The target is the archaeal 50S ribosomal protein L14e: MIDAGRVCTKKTGRDTGERCVIINVLDDTFVEIVTKGRKQARKVNISHLVPLDQTVDPKSEEQIKAALSTA

The starting design is a minibinder of 91 residues: NNEDEPISKEDMRQVIRAIHKVVPMLKKKYPHVSDDNVDMLEEKKRGGVITVLLELVNVLPDAKEQVAIIELKDGKIIRAYAEFDGERVEL

Folding the sequences together gives this model.
């Protein structure tokens, strides 16, 4: 399920293989994500993401950082 | 940025609509292109004009940098072009 707080991995494009967290859903095509190496949220295509069976509070910087730090 | 304006929720809806219009324009020149070939990199609003920088993914396999630029005003595309390794292609 694609929703805010969803932990994902990028499957194509820049940062392929990186873990990310969806912080906002923009429409059926685009979401905003945060990644470990970027301070600013990116807007990416949902089809470039693989959703994982993990969610966090999208407003909790601590939960997001913890999810992104897991190897 | 003194002159950059915030991007509102309505502005973002206009951006997303514009991206969906640009994908068919790209497809006319590059028939394999779909929504899957586009990501957003950056958007800025200045003077009522929204400039959107898009990452193009695998549009020309030999190009290392592939982007599209869209300029919007009042919900209308006023300019759209692609760049492949610095070479501009008008859309």
């Amino acid at each position: 399920m694609i929703d805010a707080g969803r932990v994902c991995t990028k499957k194509t494009g820049r940062d392929t293989g990186e873990r990310c967290v969806i912080i906002n859903v923009l429409d059926d095509t685009f979401v905003e994500i945060v990644t470990k190496g970027r301070k600013q949220a990116r807007k990416v295509n949902i089809s470039h993401l693989v959703p994982l069976d993990q969610t966090v509070d999208p407003k909790s910087e601590e939960q997001i950082k913890a999810a992104l730090s897991t190897a | 940025n003194n002159e950059d304006e915030p991007i509102s929720k309505e502005d973002m809806r206009q951006v997303i609509r514009a991206i969906h219009k640009v994908v068919p324009m790209l497809k006319k020149k590059y028939p394999h292109v779909s929504d899957d070939n586009v990501d957003m990199l950056e958007e800025k609003k200045r003077g009522g004009v929204i400039t959107v920088l898009l990452e193009l993914v695998n549009v020309l396999p030999d190009a290392k940098e592939q982007v599209a630029i869209i300029e919007l005003k009042d919900g209308k595309i006023i300019r759209a072009y692609a760049e492949f390794d610095g070479e501009r292609v008008e859309l």

The site combines a nonpolar patch at target Leu26 and Phe30, a strand running from Arg42 to Asn45, and nearby polar residues including Lys10, Arg14, Ser47 and His48. The binder sets its first helix against the patch and runs a loop and its first strand along the target's strand. Every structure and binding effect described here, however reasonable it looks, is computed and has not been measured. Each candidate is built on the current lead, the best design so far, beginning with the starting design.

Problem. Claim: D39Q/M40W/V57S and the current lead bind the target about equally. True or false?

Solution. True, by prediction, so the lead stays. Binder Asp39 forms a salt bridge with target Lys10 and hydrogen bonds to Asn45 and His48, whereas Gln39 only grazes target Arg42. Binder Trp40 reaches target Leu26 but loses Met40's backbone pairing with target Lys43, and binder Ser57 lets go of target Gly13. Extra nonpolar packing may offset the lost polar bonds.

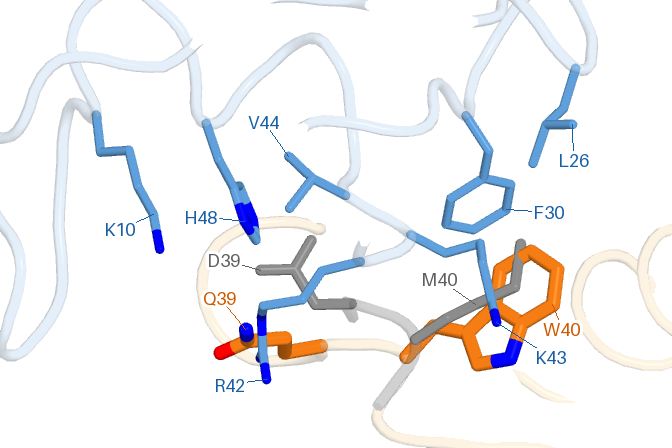
D39Q/M40W, with old side chains gray, new ones orange and target residues, including Lys10, Leu26 and Lys43, blue. The close-ups each come from a single predicted structure, whose polar contacts are dashed; the description keeps to bonds found in a majority of the models.

Problem. Would D39V/L41E/E43I bind more weakly than the current lead, or more strongly?

Solution. More weakly, the prediction says. All three sit in the binder's first strand, where Asp39 and Glu43 pair with target Lys10 and Lys43, and binder Leu41 rests against target Arg14. The candidate cannot be placed reliably, but removing those acids from a basic surface is a plausible cost.

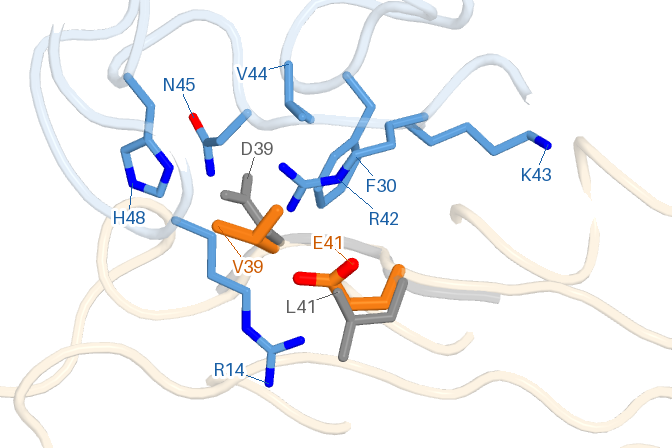
D39V/L41E laid onto the lead's pose, near target Arg14, Lys43 and His48.

Problem. What does M40Y do to the binder's affinity?

Solution. Nothing meaningful is predicted, and it is not kept. Binder Met40 lies against target Phe30 and Lys43. Tyrosine could offer similar packing, but this candidate's binding geometry is uncertain.

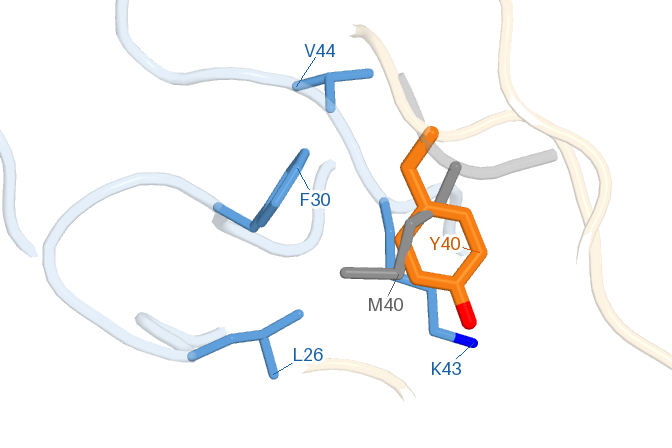
M40Y beside target Leu26, Phe30 and Lys43.

Problem. Claim: D39N/E43Q/V57T binds about as well as the current lead. True or false?

Solution. False; it is predicted to bind worse. Neutral amides replace the binder acids facing target Lys10 and Lys43, and threonine replaces the loop valine touching target Gly13. Lost charge pairing is a reasonable guess, though there is no dependable structure to check it against.

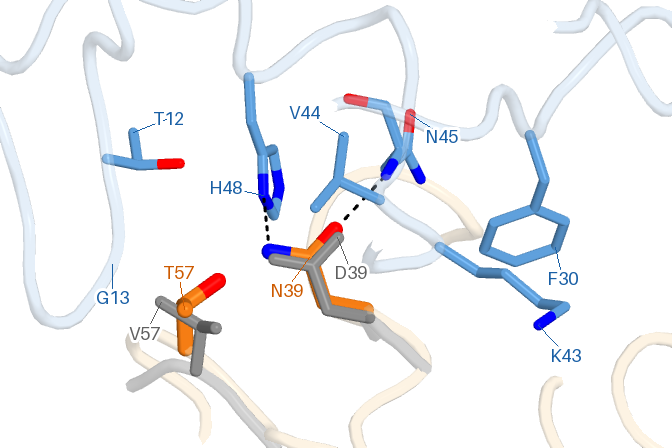
D39N/V57T near target Gly13, Asn45 and His48.

Problem. Would I16V/V38S/E43Y weaken binding or strengthen it?

Solution. It is expected to weaken it. In the lead's first helix, Ile16 contacts target Leu26, Asp27 and Phe30. Binder Val38 makes a backbone hydrogen bond to target Asn45, and binder Glu43 pairs with target Lys43. The new arrangement is unresolved, so either reduced nonpolar bulk or the missing charge could be responsible.

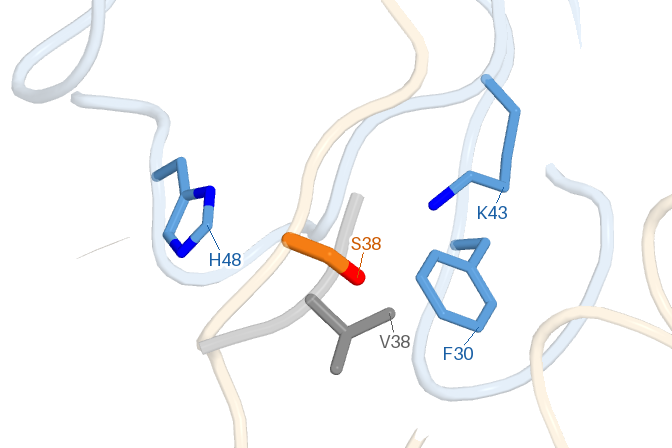
V38S with target Phe30, Lys43 and His48.

Problem. What does D35S do to affinity?

Solution. Predicted affinity holds steady, and the lead is unchanged. Binder Asp35, in the loop before the first strand, uses its backbone to bond to target Asn45. Serine could do the same, although its placement is too uncertain to confirm that.

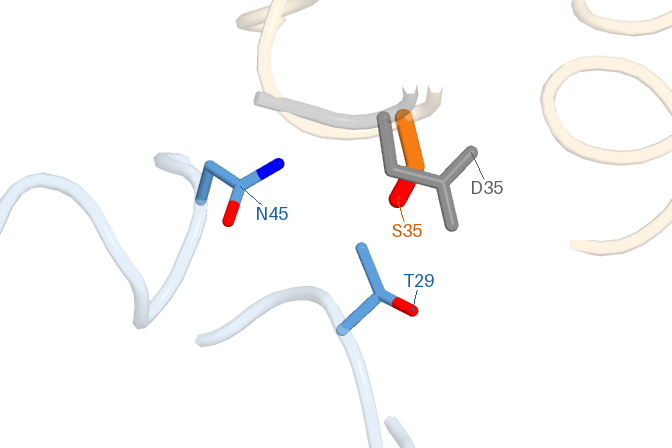
D35S beside target Thr29 and Asn45.

Problem. Claim: E10K/V38F/M40I and the current lead bind about equally. True or false?

Solution. False; the candidate is predicted to bind better and becomes the lead. Binder Phe38 retains the backbone bond to target Asn45, and binder Ile40 keeps methionine's packing against target Phe30 and Lys43, along with the backbone pairing. Binder position 10, in the first helix, has no lasting target contact before or after. The new side chains may fill the interface more snugly, but the unchanged contacts do not explain the gain.

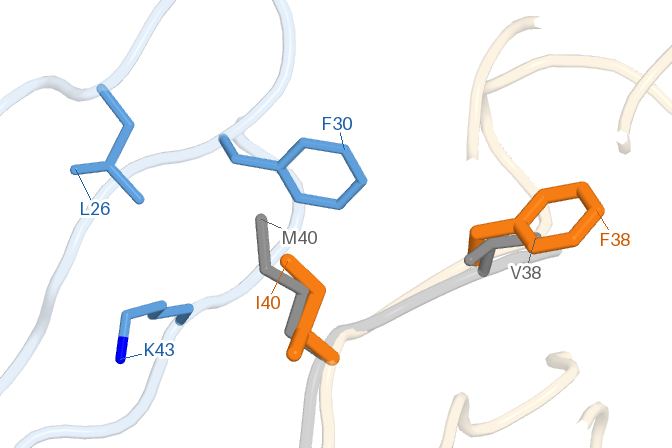
M40I/V38F near target Leu26, Phe30 and Lys43.

Problem. Would L41W bind more weakly than the current lead, or more strongly?

Solution. More weakly, as modelled. Binder Trp41 keeps leucine's contact with target Arg14 and adds Arg42. Elsewhere, however, binder Ile16, His20 and Glu55 lose their packing against target Leu26, Thr29 and Arg14, respectively. The large ring may nudge the rest of the interface out of place.

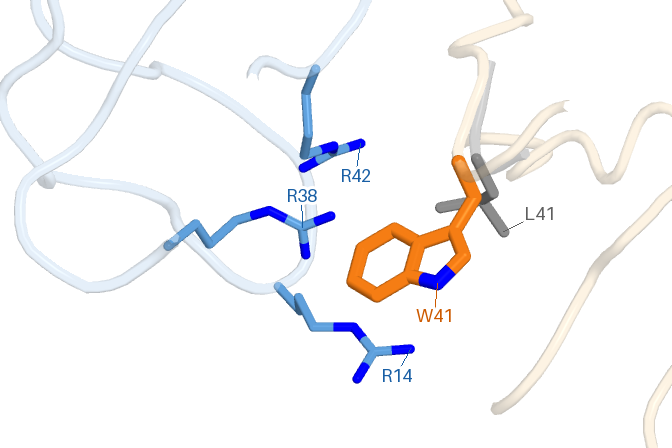
L41W among target Arg14, Arg38 and Arg42.

Problem. What does L41F/E55L/E87K do to affinity?

Solution. It raises predicted affinity greatly, and all three substitutions enter the lead. Where binder Leu41 touches target Arg14, its replacement Phe41 lies against target Phe30 and Lys43 and pairs with the backbone of the latter. It takes that role from binder Ile40, which now meets target Val44, suggesting that the strand shifts register. Binder Phe38 also reaches target Phe30, and binder Asp39 pairs backbone to backbone with target Asn45.

In the binder's second strand, Leu55 gives up Glu55's contacts, including a salt bridge to target Arg42, while binder position 87 stays off the interface. An aromatic cluster and better strand pairing may outweigh the lost bridge, though no single substitution can take the credit.

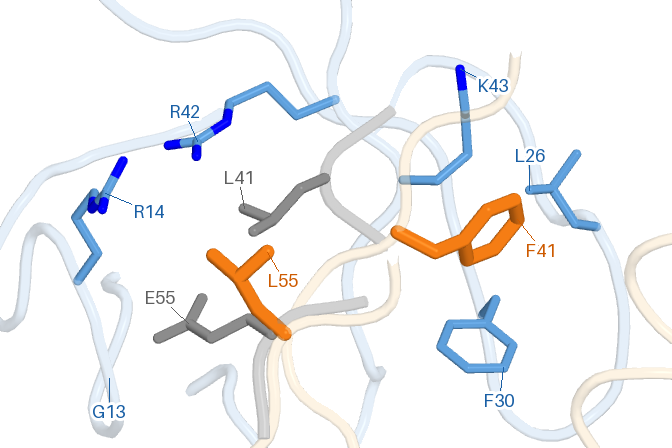
L41F/E55L with target Arg14, Phe30, Arg42 and Lys43.

Problem. Claim: I19F/F38I/F41S binds about as well as the current lead. True or false?

Solution. False; predicted binding is far worse. Binder Ile19, Phe38 and Phe41 all touch target Phe30 in the lead. The candidate enlarges the first and removes the rings of the other two. No trustworthy pose emerges, but disruption of this cluster is a likely cause.

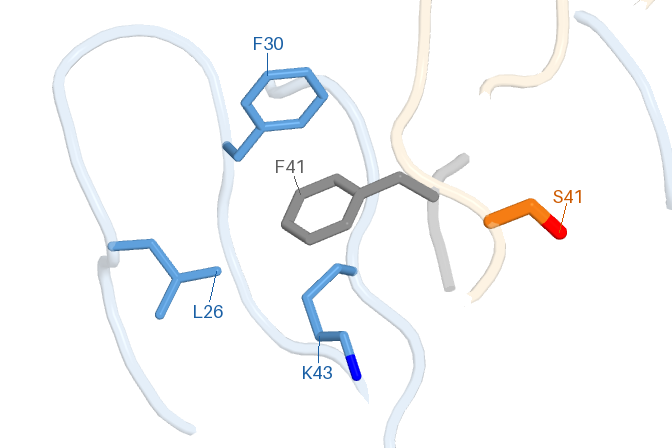
F41S laid onto the lead's pose, beside target Leu26, Phe30 and Lys43.

Problem. Would D35S/D39N/I40V weaken binding or strengthen it?

Solution. Probably neither; the predictions are roughly equal, and the lead stays. Binder Ser35 and Asn39 preserve the backbone bonds to target Asn45, and Asn39 still bonds to target His48, though the salt bridge to target Lys10 goes. Binder Val40 also loses target Lys10 but keeps Arg42 and Val44. Conservative changes seem tolerable here while the backbone bonds survive.

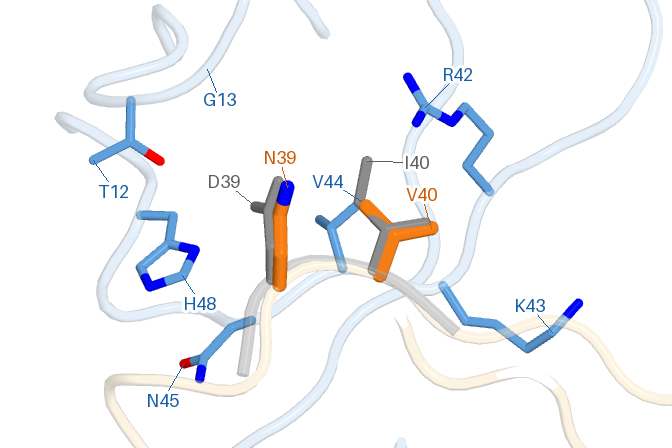
D39N/I40V near target Arg42, Val44, Asn45 and His48.

Problem. What does L72I do to affinity?

Solution. It lowers predicted affinity sharply. Position 72, in the binder's third strand, makes no stable target contact with either side chain, yet binder Phe38 loses its packing against target Phe30. Branching closer to the backbone may disturb the binder's own fold and so alter the interface indirectly.

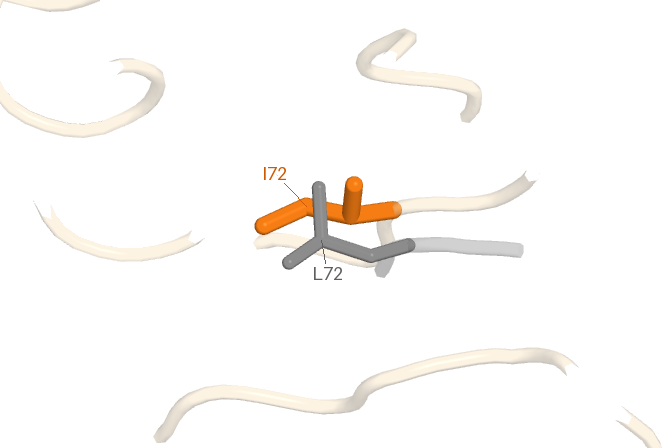
L72I, with no target residue close enough to draw.

Problem. Claim: V57Y and the current lead bind about equally. True or false?

Solution. False; the candidate is computed to bind far worse. Binder Val57, in a loop, only brushes target Thr12, Gly13 and His48. Tyrosine may be too large for that space, which would fit the earlier tolerance of a candidate carrying serine, but its position cannot be established.

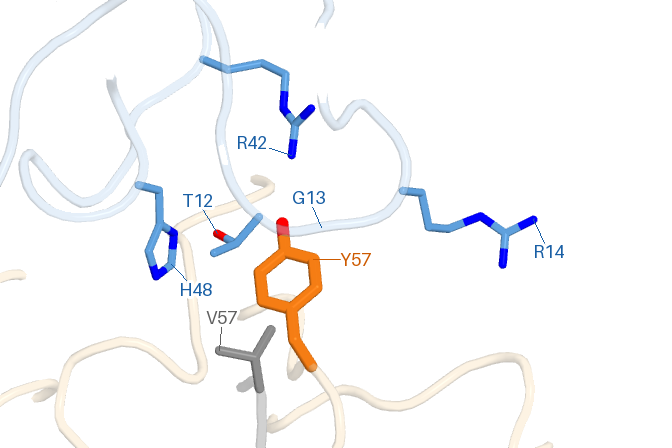
V57Y near target Thr12, Gly13 and His48.

Problem. Would N58D bind more weakly than the current lead, or more strongly?

Solution. More strongly, by prediction, and it becomes the lead. Neither residue at this binder loop position holds on to the target, but binder Asp39 gains packing against target Gly13, and binder Ile40 against target Arg14. The added negative charge may suit the basic site from a distance, or it may settle the loop.

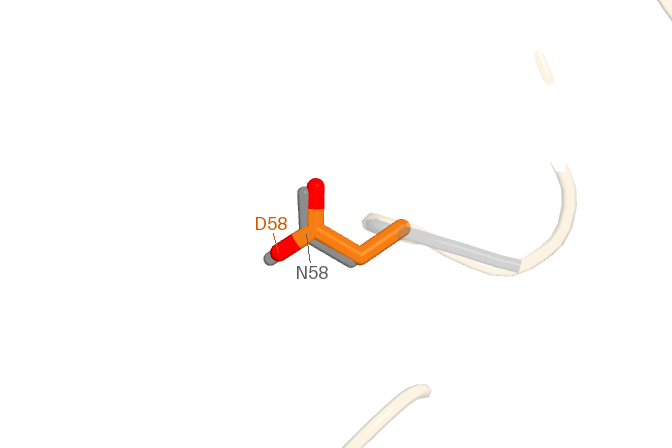
N58D, with no target residue near enough to show.

Problem. What does D39N/E42L/E43R do to affinity?

Solution. Computed affinity falls steeply. Binder Asp39, Glu42 and Glu43 form salt bridges with target Lys10, Arg42 and Lys43, respectively. The candidate removes all three acids, reversing one charge, and has no reliable placement. Since D39N is tolerated in an earlier combination, suspicion falls on the other two substitutions or on the cumulative change in charge.

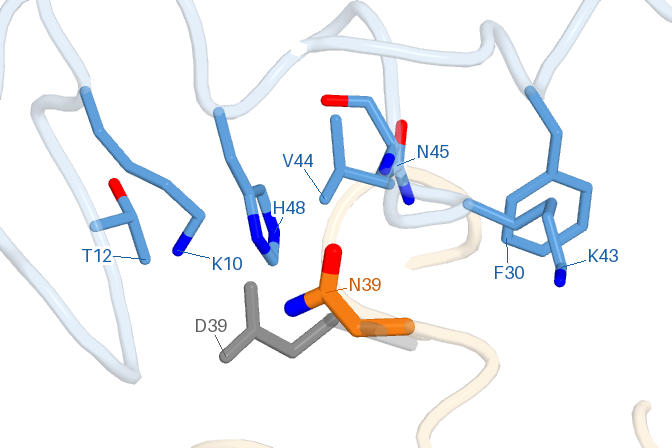
D39N laid onto the lead's pose, near target Lys10, Asn45 and His48.

Problem. Claim: F41R binds about as well as the current lead. True or false?

Solution. False; it is expected to bind far worse. This substitution isolates binder Phe41, which lies against target Phe30 and Lys43. The new geometry is uncertain, but arginine would replace an aromatic ring with a positive charge beside a lysine, probably a poor match on both counts.

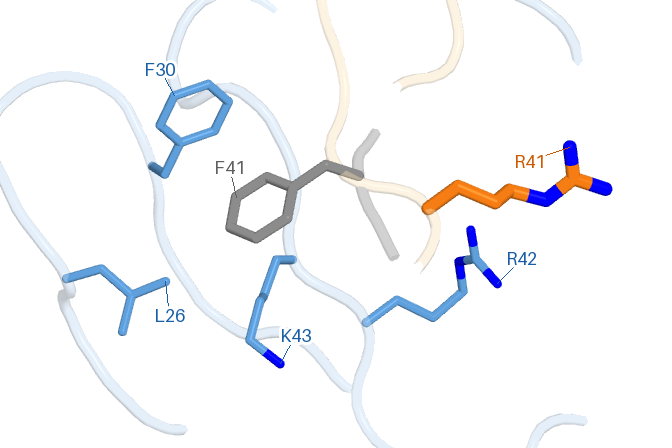
F41R beside target Leu26, Phe30 and Lys43.

Problem. Would D36N weaken binding or strengthen it?

Solution. It is predicted to weaken it greatly. In the binder's loop, Asn36 keeps aspartate's hydrogen bonds to target Ser47 and His48. The losses appear nearby: binder Phe38 leaves target Phe30, and binder Asp39 loses target Lys10 and Gly13. The charge at position 36 may help hold this whole segment in place.

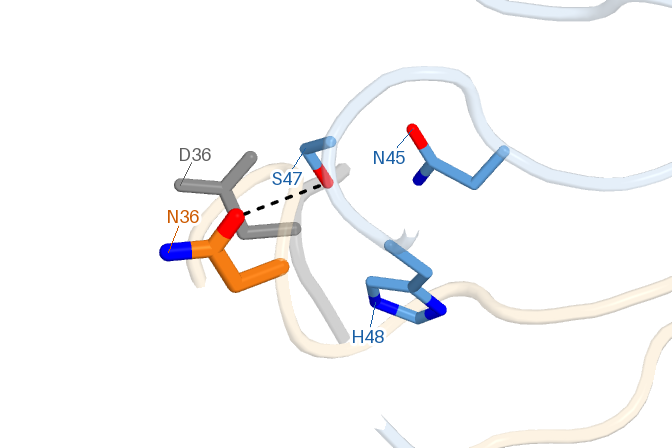
D36N with target Asn45, Ser47 and His48.

Problem. What does F38Y/D39A/E43K do to affinity?

Solution. It lowers modelled affinity by a wide margin. The binder ring touching target Phe30 gains a hydroxyl, the acid facing target Lys10 and His48 disappears, and the partner of target Lys43 turns positive. Any of these could hurt, and without a credible pose they cannot be separated.

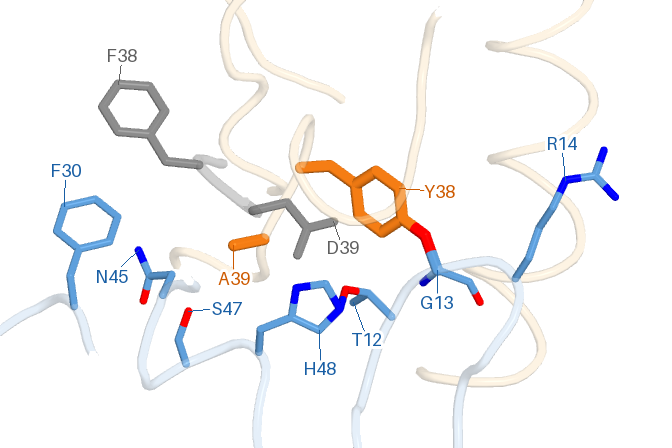
D39A/F38Y near target Phe30, Asn45 and His48.

Problem. Claim: I16M/F41I/E42Q and the current lead bind about equally. True or false?

Solution. False; the prediction is far worse. In the lead, binder Ile16 touches target Leu26 and Asp27, binder Phe41 meets target Phe30, and binder Glu42 pairs with target Arg42. Losing both the ring and the charge plausibly matters, though the candidate's own contacts remain unknown.

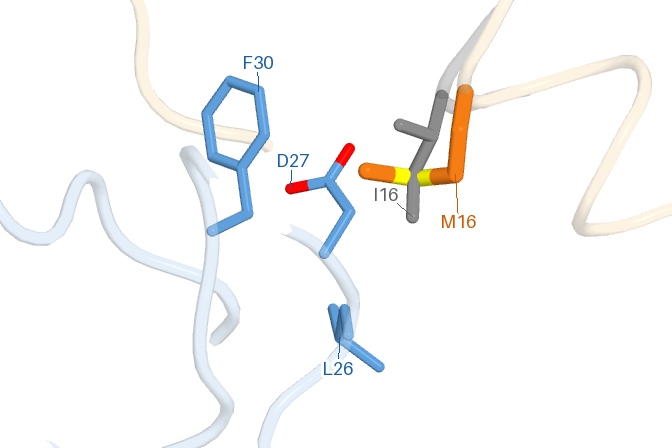
I16M beside target Leu26, Asp27 and Phe30.

The best design overall carries E10K/V38F/M40I/L41F/E55L/N58D/E87K and is predicted to bind far better than the start, with a confidently modelled interface: NNEDEPISKKDMRQVIRAIHKVVPMLKKKYPHVSDDNFDIFEEKKRGGVITVLLLLVDVLPDAKEQVAIIELKDGKIIRAYAEFDGKRVEL

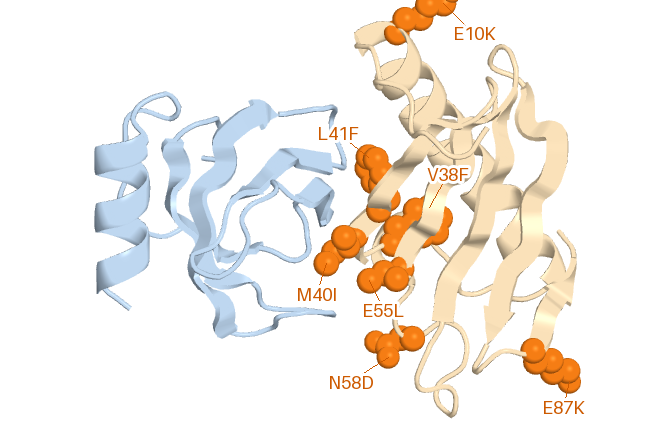
The final complex, with the target pale blue, the binder pale orange and side chains that differ from the start as orange spheres.

What, then, does this target want? The predictions favor a nonpolar cluster around target Phe30, supplied by binder Ile19, Phe38 and Phe41, with binder Ile16 covering target Leu26. They also favor a strand whose backbone pairs with the target's, binder Asp39 with target Asn45 and binder Phe41 with target Lys43. Between them, a branched nonpolar residue at binder position 40 rests against target Val44.

Around that core, the predictions favor acids: binder Asp39, Glu42 and Glu43 opposite target Lys10, Arg42 and Lys43, plus Asp36 and Asp58 in the binder's loops. The evidence is cleanest for the loop pair, where aspartate outperforms asparagine in single substitutions. Some salt bridges appear dispensable, since Asn39 is tolerated in one combination and the best design does without Glu55.

The predictions argue against positive charge at binder position 41 and, less directly, 43, and against a bulky ring at 57. They also favor keeping binder Leu72, where even an isomer that makes no steady contact with the target is computed to cost much of the binding.